# An antibody Fv against MqsR: review of the interface

An arginine on a helix of the bacterial motility quorum-sensing regulator MqsR marked this site, meeting both chains of the starting antibody Fv. All structures and changes in binding described here were computed, and none was checked by experiment.

MqsR sequence: MTEKRKPTYDIDAVKAVFSTVEKLNVTGSALRGAASLGFGRNEIVATIQTIERRHFYKSMTSFADHRVWQDVYHVPSEQGALYVKFTADAVTEFLLLSFKEKGDD

Starting Fv: VH: EVKLQESGGGLVQPGGSMKLSCVASGFTFSDFDMSWVRQSPEKGLEWVAEIQSGGKNPATHYAESVKGKFIISRDDSKSRLYLQMNSLRAEDTGIYYCVLEFFNGGFFDYWGQGTSVTVSS VL: DIQLTQSPAFMAASPGEKVTITCSVSSSVKRNSIHWYQQKSETSPKPWIYGTSKLVSGVPVRFSGSGSGTSYSLTISSMEAEDAATYYCQQGFDGLPTFGGGTKLEIK

Predicted starting complex, target first:
Amino acid sequence: MTEKRKPTYDIDAVKAVFSTVEKLNVTGSALRGAASLGFGRNEIVATIQTIERRHFYKSMTSFADHRVWQDVYHVPSEQGALYVKFTADAVTEFLLLSFKEKGDD
Amino acid sequence: EVKLQESGGGLVQPGGSMKLSCVASGFTFSDFDMSWVRQSPEKGLEWVAEIQSGGKNPATHYAESVKGKFIISRDDSKSRLYLQMNSLRAEDTGIYYCVLEFFNGGFFDYWGQGTSVTVSS
Amino acid sequence: DIQLTQSPAFMAASPGEKVTITCSVSSSVKRNSIHWYQQKSETSPKPWIYGTSKLVSGVPVRFSGSGSGTSYSLTISSMEAEDAATYYCQQGFDGLPTFGGGTKLEIK
Repeated sequence: MTEKRKPTYDIDAVKAVFSTVEKLNVTGSALRGAASLGFGRNEIVATIQTIERRHFYKSMTSFADHRVWQDVYHVPSEQGALYVKFTADAVTEFLLLSFKEKGDD
Repeated sequence: EVKLQESGGGLVQPGGSMKLSCVASGFTFSDFDMSWVRQSPEKGLEWVAEIQSGGKNPATHYAESVKGKFIISRDDSKSRLYLQMNSLRAEDTGIYYCVLEFFNGGFFDYWGQGTSVTVSS
Repeated sequence: DIQLTQSPAFMAASPGEKVTITCSVSSSVKRNSIHWYQQKSETSPKPWIYGTSKLVSGVPVRFSGSGSGTSYSLTISSMEAEDAATYYCQQGFDGLPTFGGGTKLEIK
């Protein structure tokens, strides 16, 4: 697994794609993480719209394919700091992979 | 190199309890969601439970078949994943794998070697 | 829950034959949510294909994956003896993770 300190994806492009519940492309894992915090799809979209470049944490490759990058943001919220992770998707441009409580540094 | 090693399996009577453990190394354990997957000749591969990474209250989820009797937990300071299994029945017999959830869509990137659980009649 | 049905449950192929294993899904899933594992006797399953068509690092290029909606497949363009194994499909993108019943592939 390889990591870098520079985003792979343009956060403004991600926010544009994830601008409505209808456009939210999200994994079951991310939905379950959000639901455990009391967040539904509306709250996920709203939270994503608050993301700024300064919230960026790291980008990392997949174990299965080192050419596929995932960007991680630490995002403030009413439920505390969140771990928000997404990647490129051929069909919907972006896919939300994780939406959960941030662990301690 | 990523390593996952399960332990704690063995023979148990119906209605009994058993606690499985998995030791992880080669990655930052506290960053990753973890699951248990089991395998039996009758049912094949079956996802059992997940525990997501997270500080204070990591989210947990269970297959319907084990809800209410199994408890997944983690100790990030020891890089350990656990599965407490209660009220065991014959259908819980199988090989239990510790698996790493790294990716998109519930793909299990790494699997341990498994630990065998036999619920004898 | 999403049900996955694999067919055939068992097959054999001669060296050099093309092999196709199918995975039918009870309701349409996103194309990138179907994954495949290879398992040989006495070992744990190995990640093999993810996101329908992407090969895990080290998987021979004679393997490919395809599909959409409710129908997915794993194909071996030319069977080799080392490909004898059980293959499982899996989805985890839409709801809770579920697996197919497996396809046992033998060499003739």

Numbering runs sequentially along each chain, without an antibody numbering scheme. Each design was compared with the reference, meaning the best design up to that point.

## CDR-H3 and its neighbours

Heavy-chain D109N decreased predicted affinity. The aspartate, in CDR-H3, had packed against MqsR F63, whereas asparagine only grazed target S62 and A64. Heavy-chain F103 picked up A64, but light-chain S57 lost a hydrogen bond to that residue's backbone, so removing the charge may have disturbed the fit against this loop.

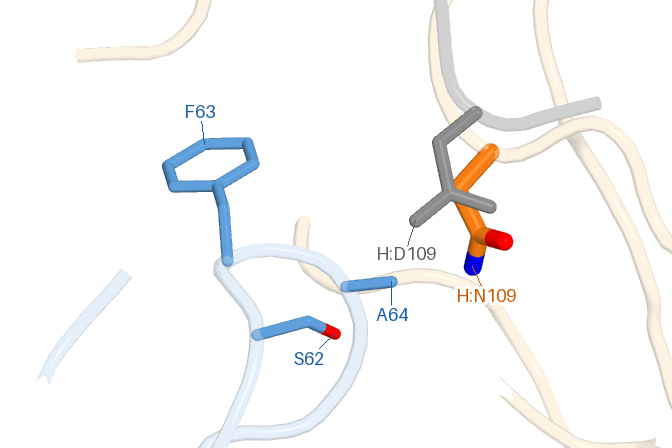
Heavy-chain D109N beside MqsR S62, F63 and A64, with the old side chain gray, the new one orange and target residues blue. Dashes in these pictures mark polar contacts in a single prediction; the text counts only contacts that most of the models share.

Heavy-chain Y110R with light-chain G92N was predicted to destabilize the complex severely. Y110 had also rested on MqsR F63, while G92, in CDR-L3, had no consistent target contact. No reliable pose emerged, leaving the two substitutions' roles unresolved.

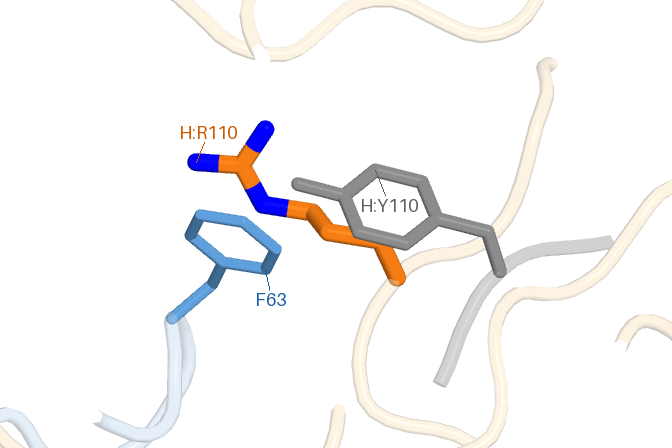
Heavy-chain Y110R and MqsR F63.

With heavy-chain G105P, predicted affinity increased. Glycine had only brushed MqsR T27, but proline packed against L97 on a target strand. The pose shifted: heavy-chain F102 left target M60, T61 and S62, while heavy-chain F103 gained packing on T61 and a backbone hydrogen bond to Q70. Proline probably added nonpolar contact and stiffened CDR-H3. This design became the reference.

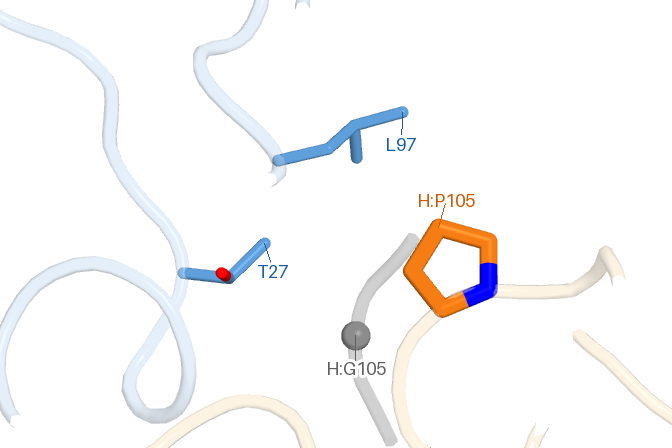
Heavy-chain G105P with MqsR T27 and L97.

## CDR-H2 and the target's C-terminal tail

Predicted affinity fell sharply with heavy-chain G55N. The CDR-H2 glycine had skimmed MqsR E101, K102 and G103. Asparagine packed on E101 and hydrogen-bonded to it through the backbone, although light-chain R31 lost a bond to target T92. These contacts hardly explained so large a decrease; the loop may have needed glycine's backbone freedom.

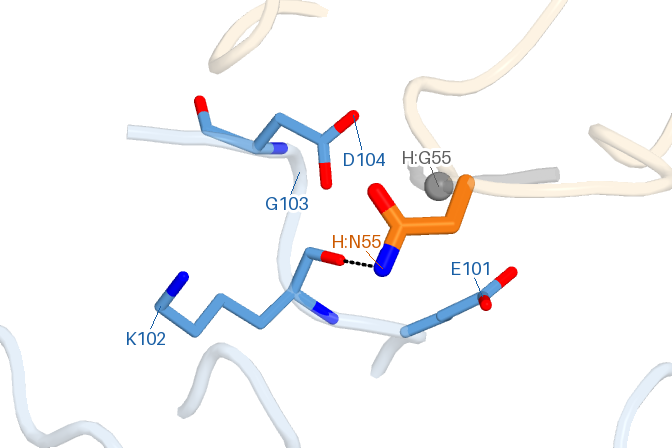
Heavy-chain G55N beside MqsR E101 through D104.

Combining heavy-chain G55R and N57M also greatly decreased predicted affinity. Both original residues had lightly touched MqsR E101, and the new design could not be placed reliably. That fitted a need for glycine at 55, though methionine may have contributed.

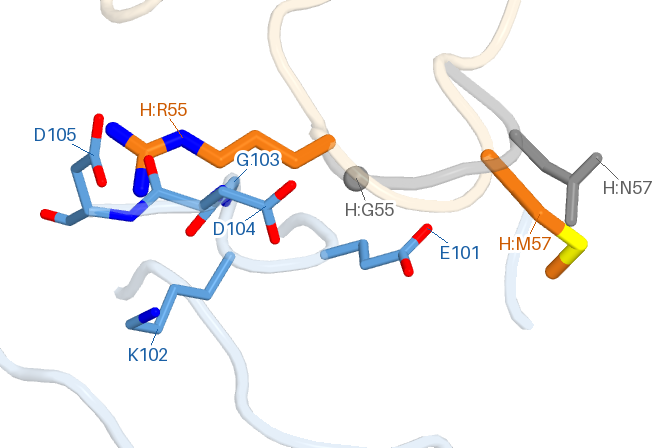
Heavy-chain G55R and N57M, laid onto the reference pose, near MqsR E101 through D105.

## Contacts from CDR-H3 and the first CDRs

Heavy-chain F103I was predicted to destabilize the complex. Phenylalanine had covered MqsR T61, S62, V68 and Q70, with a backbone hydrogen bond to Q70. Isoleucine kept only the packing on S62. Although hydrophobic, its shorter, branched side chain apparently could not span the same surface.

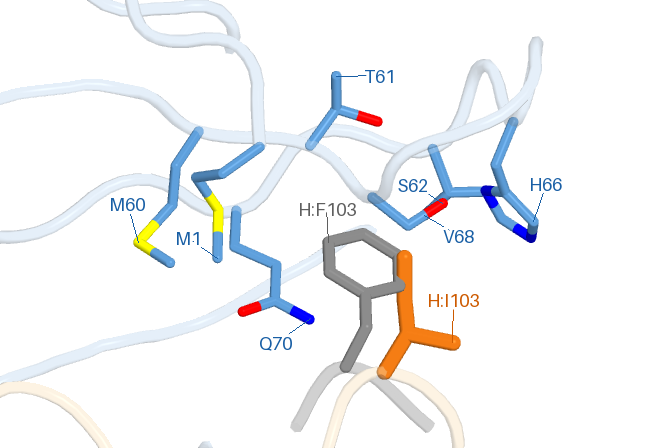
Heavy-chain F103I with MqsR T61, S62, V68 and Q70.

A large drop in predicted affinity followed heavy-chain D31G with light-chain R31Y. The CDR-H1 aspartate had formed a salt bridge with MqsR K58. The CDR-L1 arginine had formed another with target D89 and hydrogen-bonded to N25 and T92. The model settled on no dependable pose. Losing both charge pairs was a plausible cause, but neither substitution was isolated.

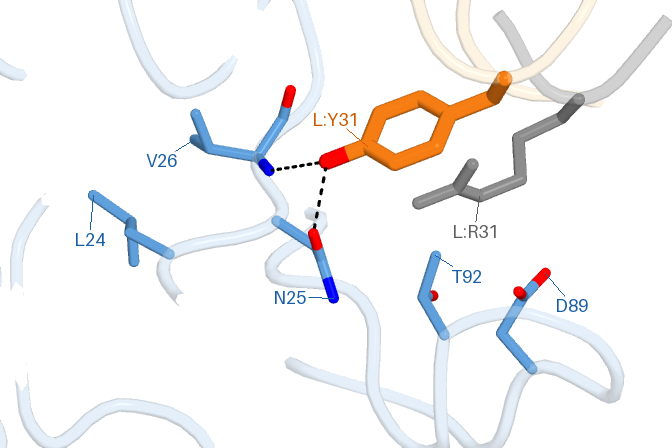
Light-chain R31Y near MqsR N25, D89 and T92.

For heavy-chain F103Q, predicted affinity decreased steeply. Glutamine packed on MqsR S62 and hydrogen-bonded to the backbones of S62 and V68, but gave up the ring's contacts with T61 and Q70. Together with the isoleucine result, this suggested that broad aromatic packing mattered more here than added polar bonds.

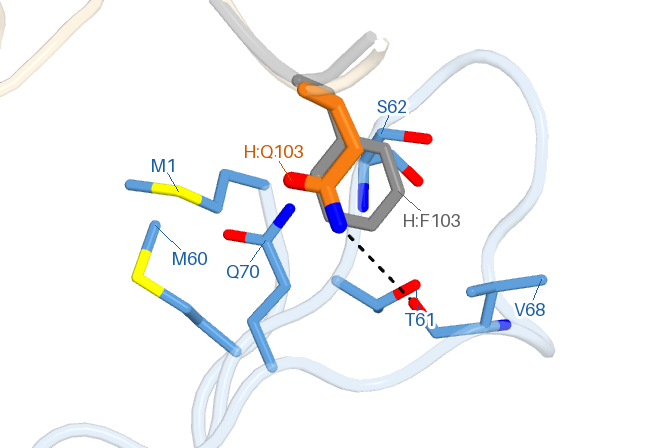
Heavy-chain F103Q with MqsR T61, S62, V68 and Q70.

## Around the helix and K100 of MqsR

Heavy-chain G54F was predicted to destabilize the complex strongly. Like its neighbour at 55, this glycine had just grazed MqsR E101 through G103. With phenylalanine there was no trustworthy pose, perhaps because the ring crowded the tail or distorted CDR-H2.

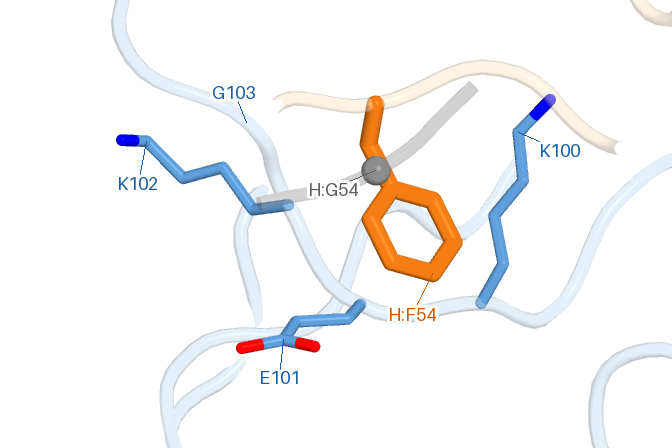
Heavy-chain G54F beside MqsR K100 through G103.

Pairing heavy-chain E50G with light-chain Y50R lowered predicted affinity substantially. E50 had formed a salt bridge with MqsR R32, the helical arginine, whereas framework Y50 had no stable target contact in the reference. The pose became uncertain. Leaving R32 without its counter-charge was a likely cost, though the added arginine could have shared the blame.

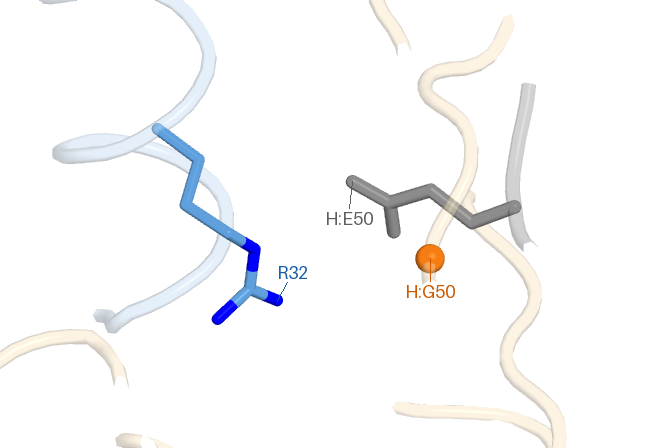
Heavy-chain E50G and MqsR R32.

Heavy-chain Q52F and F102E together were predicted to stabilize the complex. At 52, a hydrogen bond to the MqsR S29 backbone gave way to packing on target R32, G33 and K100. A ring can lie against both a helix's glycine and the aliphatic stems of basic residues. At 102, phenylalanine had packed on target M1, while glutamate packed on S62 and F63 and hydrogen-bonded to S62 and the F63 backbone. Either substitution could have driven the gain, and both entered the reference.

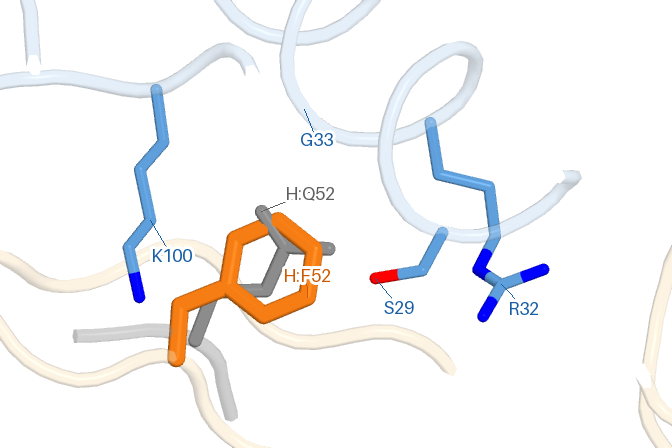
Heavy-chain Q52F with MqsR S29, R32, G33 and K100.

Predicted affinity decreased with heavy-chain D31Y. In the updated reference, the aspartate sat near the like-charged MqsR E3. Tyrosine removed that pairing but made only glancing contact with target E3 and K58. The contacts did not account for the decrease.

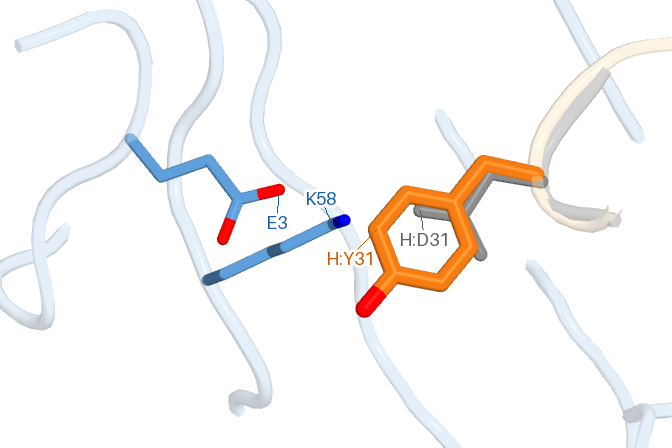
Heavy-chain D31Y near MqsR E3 and K58.

Heavy-chain S53L with light-chain F93L increased predicted affinity. Serine had hydrogen-bonded to MqsR K100, whereas leucine packed against K100 and Y83, plausibly extending the nonpolar patch beside heavy-chain F52. In CDR-L3, leucine lost phenylalanine's packing on target T27 and L95 but kept the backbone-to-backbone hydrogen bond with G28. Heavy-chain F32, E102 and F103 also gained packing on target M1. Both substitutions were carried forward, their separate effects unknown.

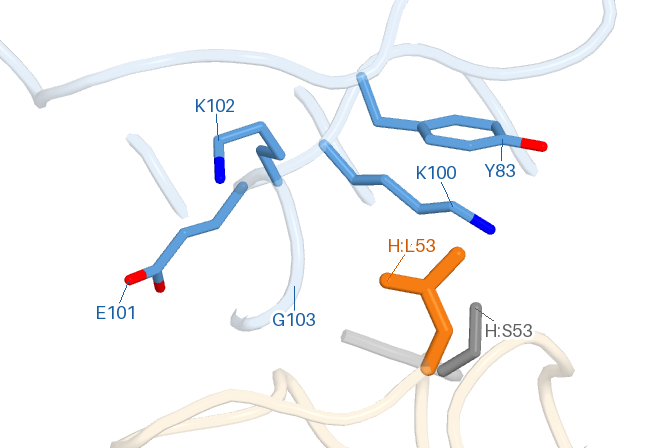
Heavy-chain S53L with MqsR Y83 and K100.

## CDR-H3 at the target's N-terminus

Heavy-chain N57D with the reversion E102F was predicted to destabilize the complex greatly. Asparagine had faintly touched MqsR E101, and aspartate made no lasting contact, possibly through charge repulsion. Position 102 packed on target M1 either way. Meanwhile, light-chain K30 and R31 lost hydrogen bonds to the backbones of target V26 and A88, respectively. The decrease could not be assigned to one substitution.

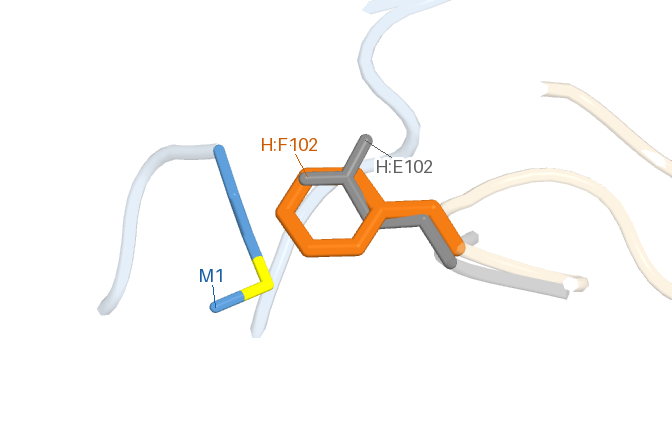
Heavy-chain E102F and MqsR M1.

Heavy-chain E102R decreased predicted affinity. Glutamate had packed on MqsR M1, but arginine merely brushed M60. Heavy-chain F32 also lost M1, and heavy-chain F103 lost target M60 and T61. The longer, oppositely charged side chain seemed to unseat its aromatic neighbours.

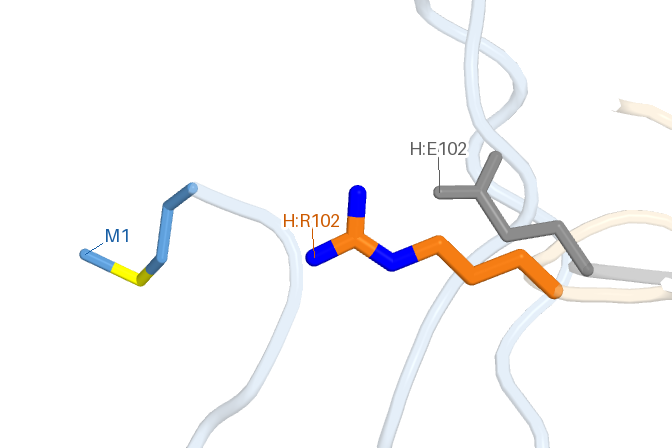
Heavy-chain E102R and MqsR M1.

## What MqsR wanted from a binder

The best design carried heavy-chain Q52F, S53L, F102E and G105P with light-chain F93L. Its predicted affinity was far above that of the starting Fv, and its interface was modelled with confidence.

Final Fv: VH: EVKLQESGGGLVQPGGSMKLSCVASGFTFSDFDMSWVRQSPEKGLEWVAEIFLGGKNPATHYAESVKGKFIISRDDSKSRLYLQMNSLRAEDTGIYYCVLEEFNPGFFDYWGQGTSVTVSS VL: DIQLTQSPAFMAASPGEKVTITCSVSSSVKRNSIHWYQQKSETSPKPWIYGTSKLVSGVPVRFSGSGSGTSYSLTISSMEAEDAATYYCQQGLDGLPTFGGGTKLEIK

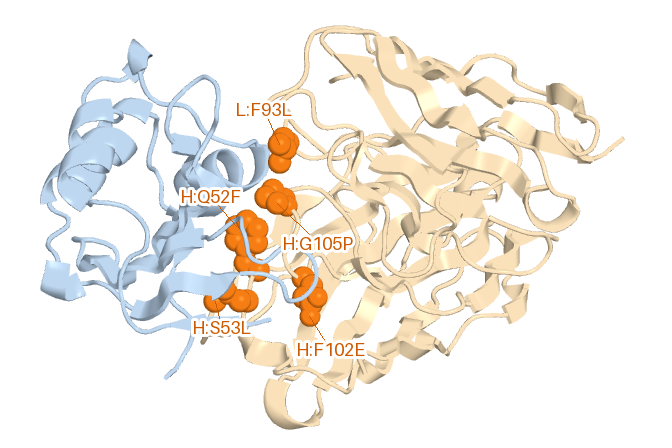
The whole final complex, with MqsR pale blue, the Fv pale orange and side chains that differ from the start as orange spheres.

The predictions favored an aromatic ring at heavy-chain 103, spread over MqsR M60 through S62, V68 and Q70, and proline at heavy-chain 105 against target L97. Single substitutions supported both, as they did glutamate over arginine at heavy-chain 102. Hydrophobic residues at heavy-chain 52 and 53, covering target G33, Y83 and K100, were favored only within paired changes.

The best model retained salt bridges from heavy-chain E50 to target R32, heavy-chain D33 to K100 and light-chain R31 to D89, along with CDR-L3 backbone bonds to G28 and R32. The predictions argued against replacing the heavy-chain glycines at 54 and 55 or the aspartates at 31 and 109, and against trading the ring at 103 for a smaller or polar side chain.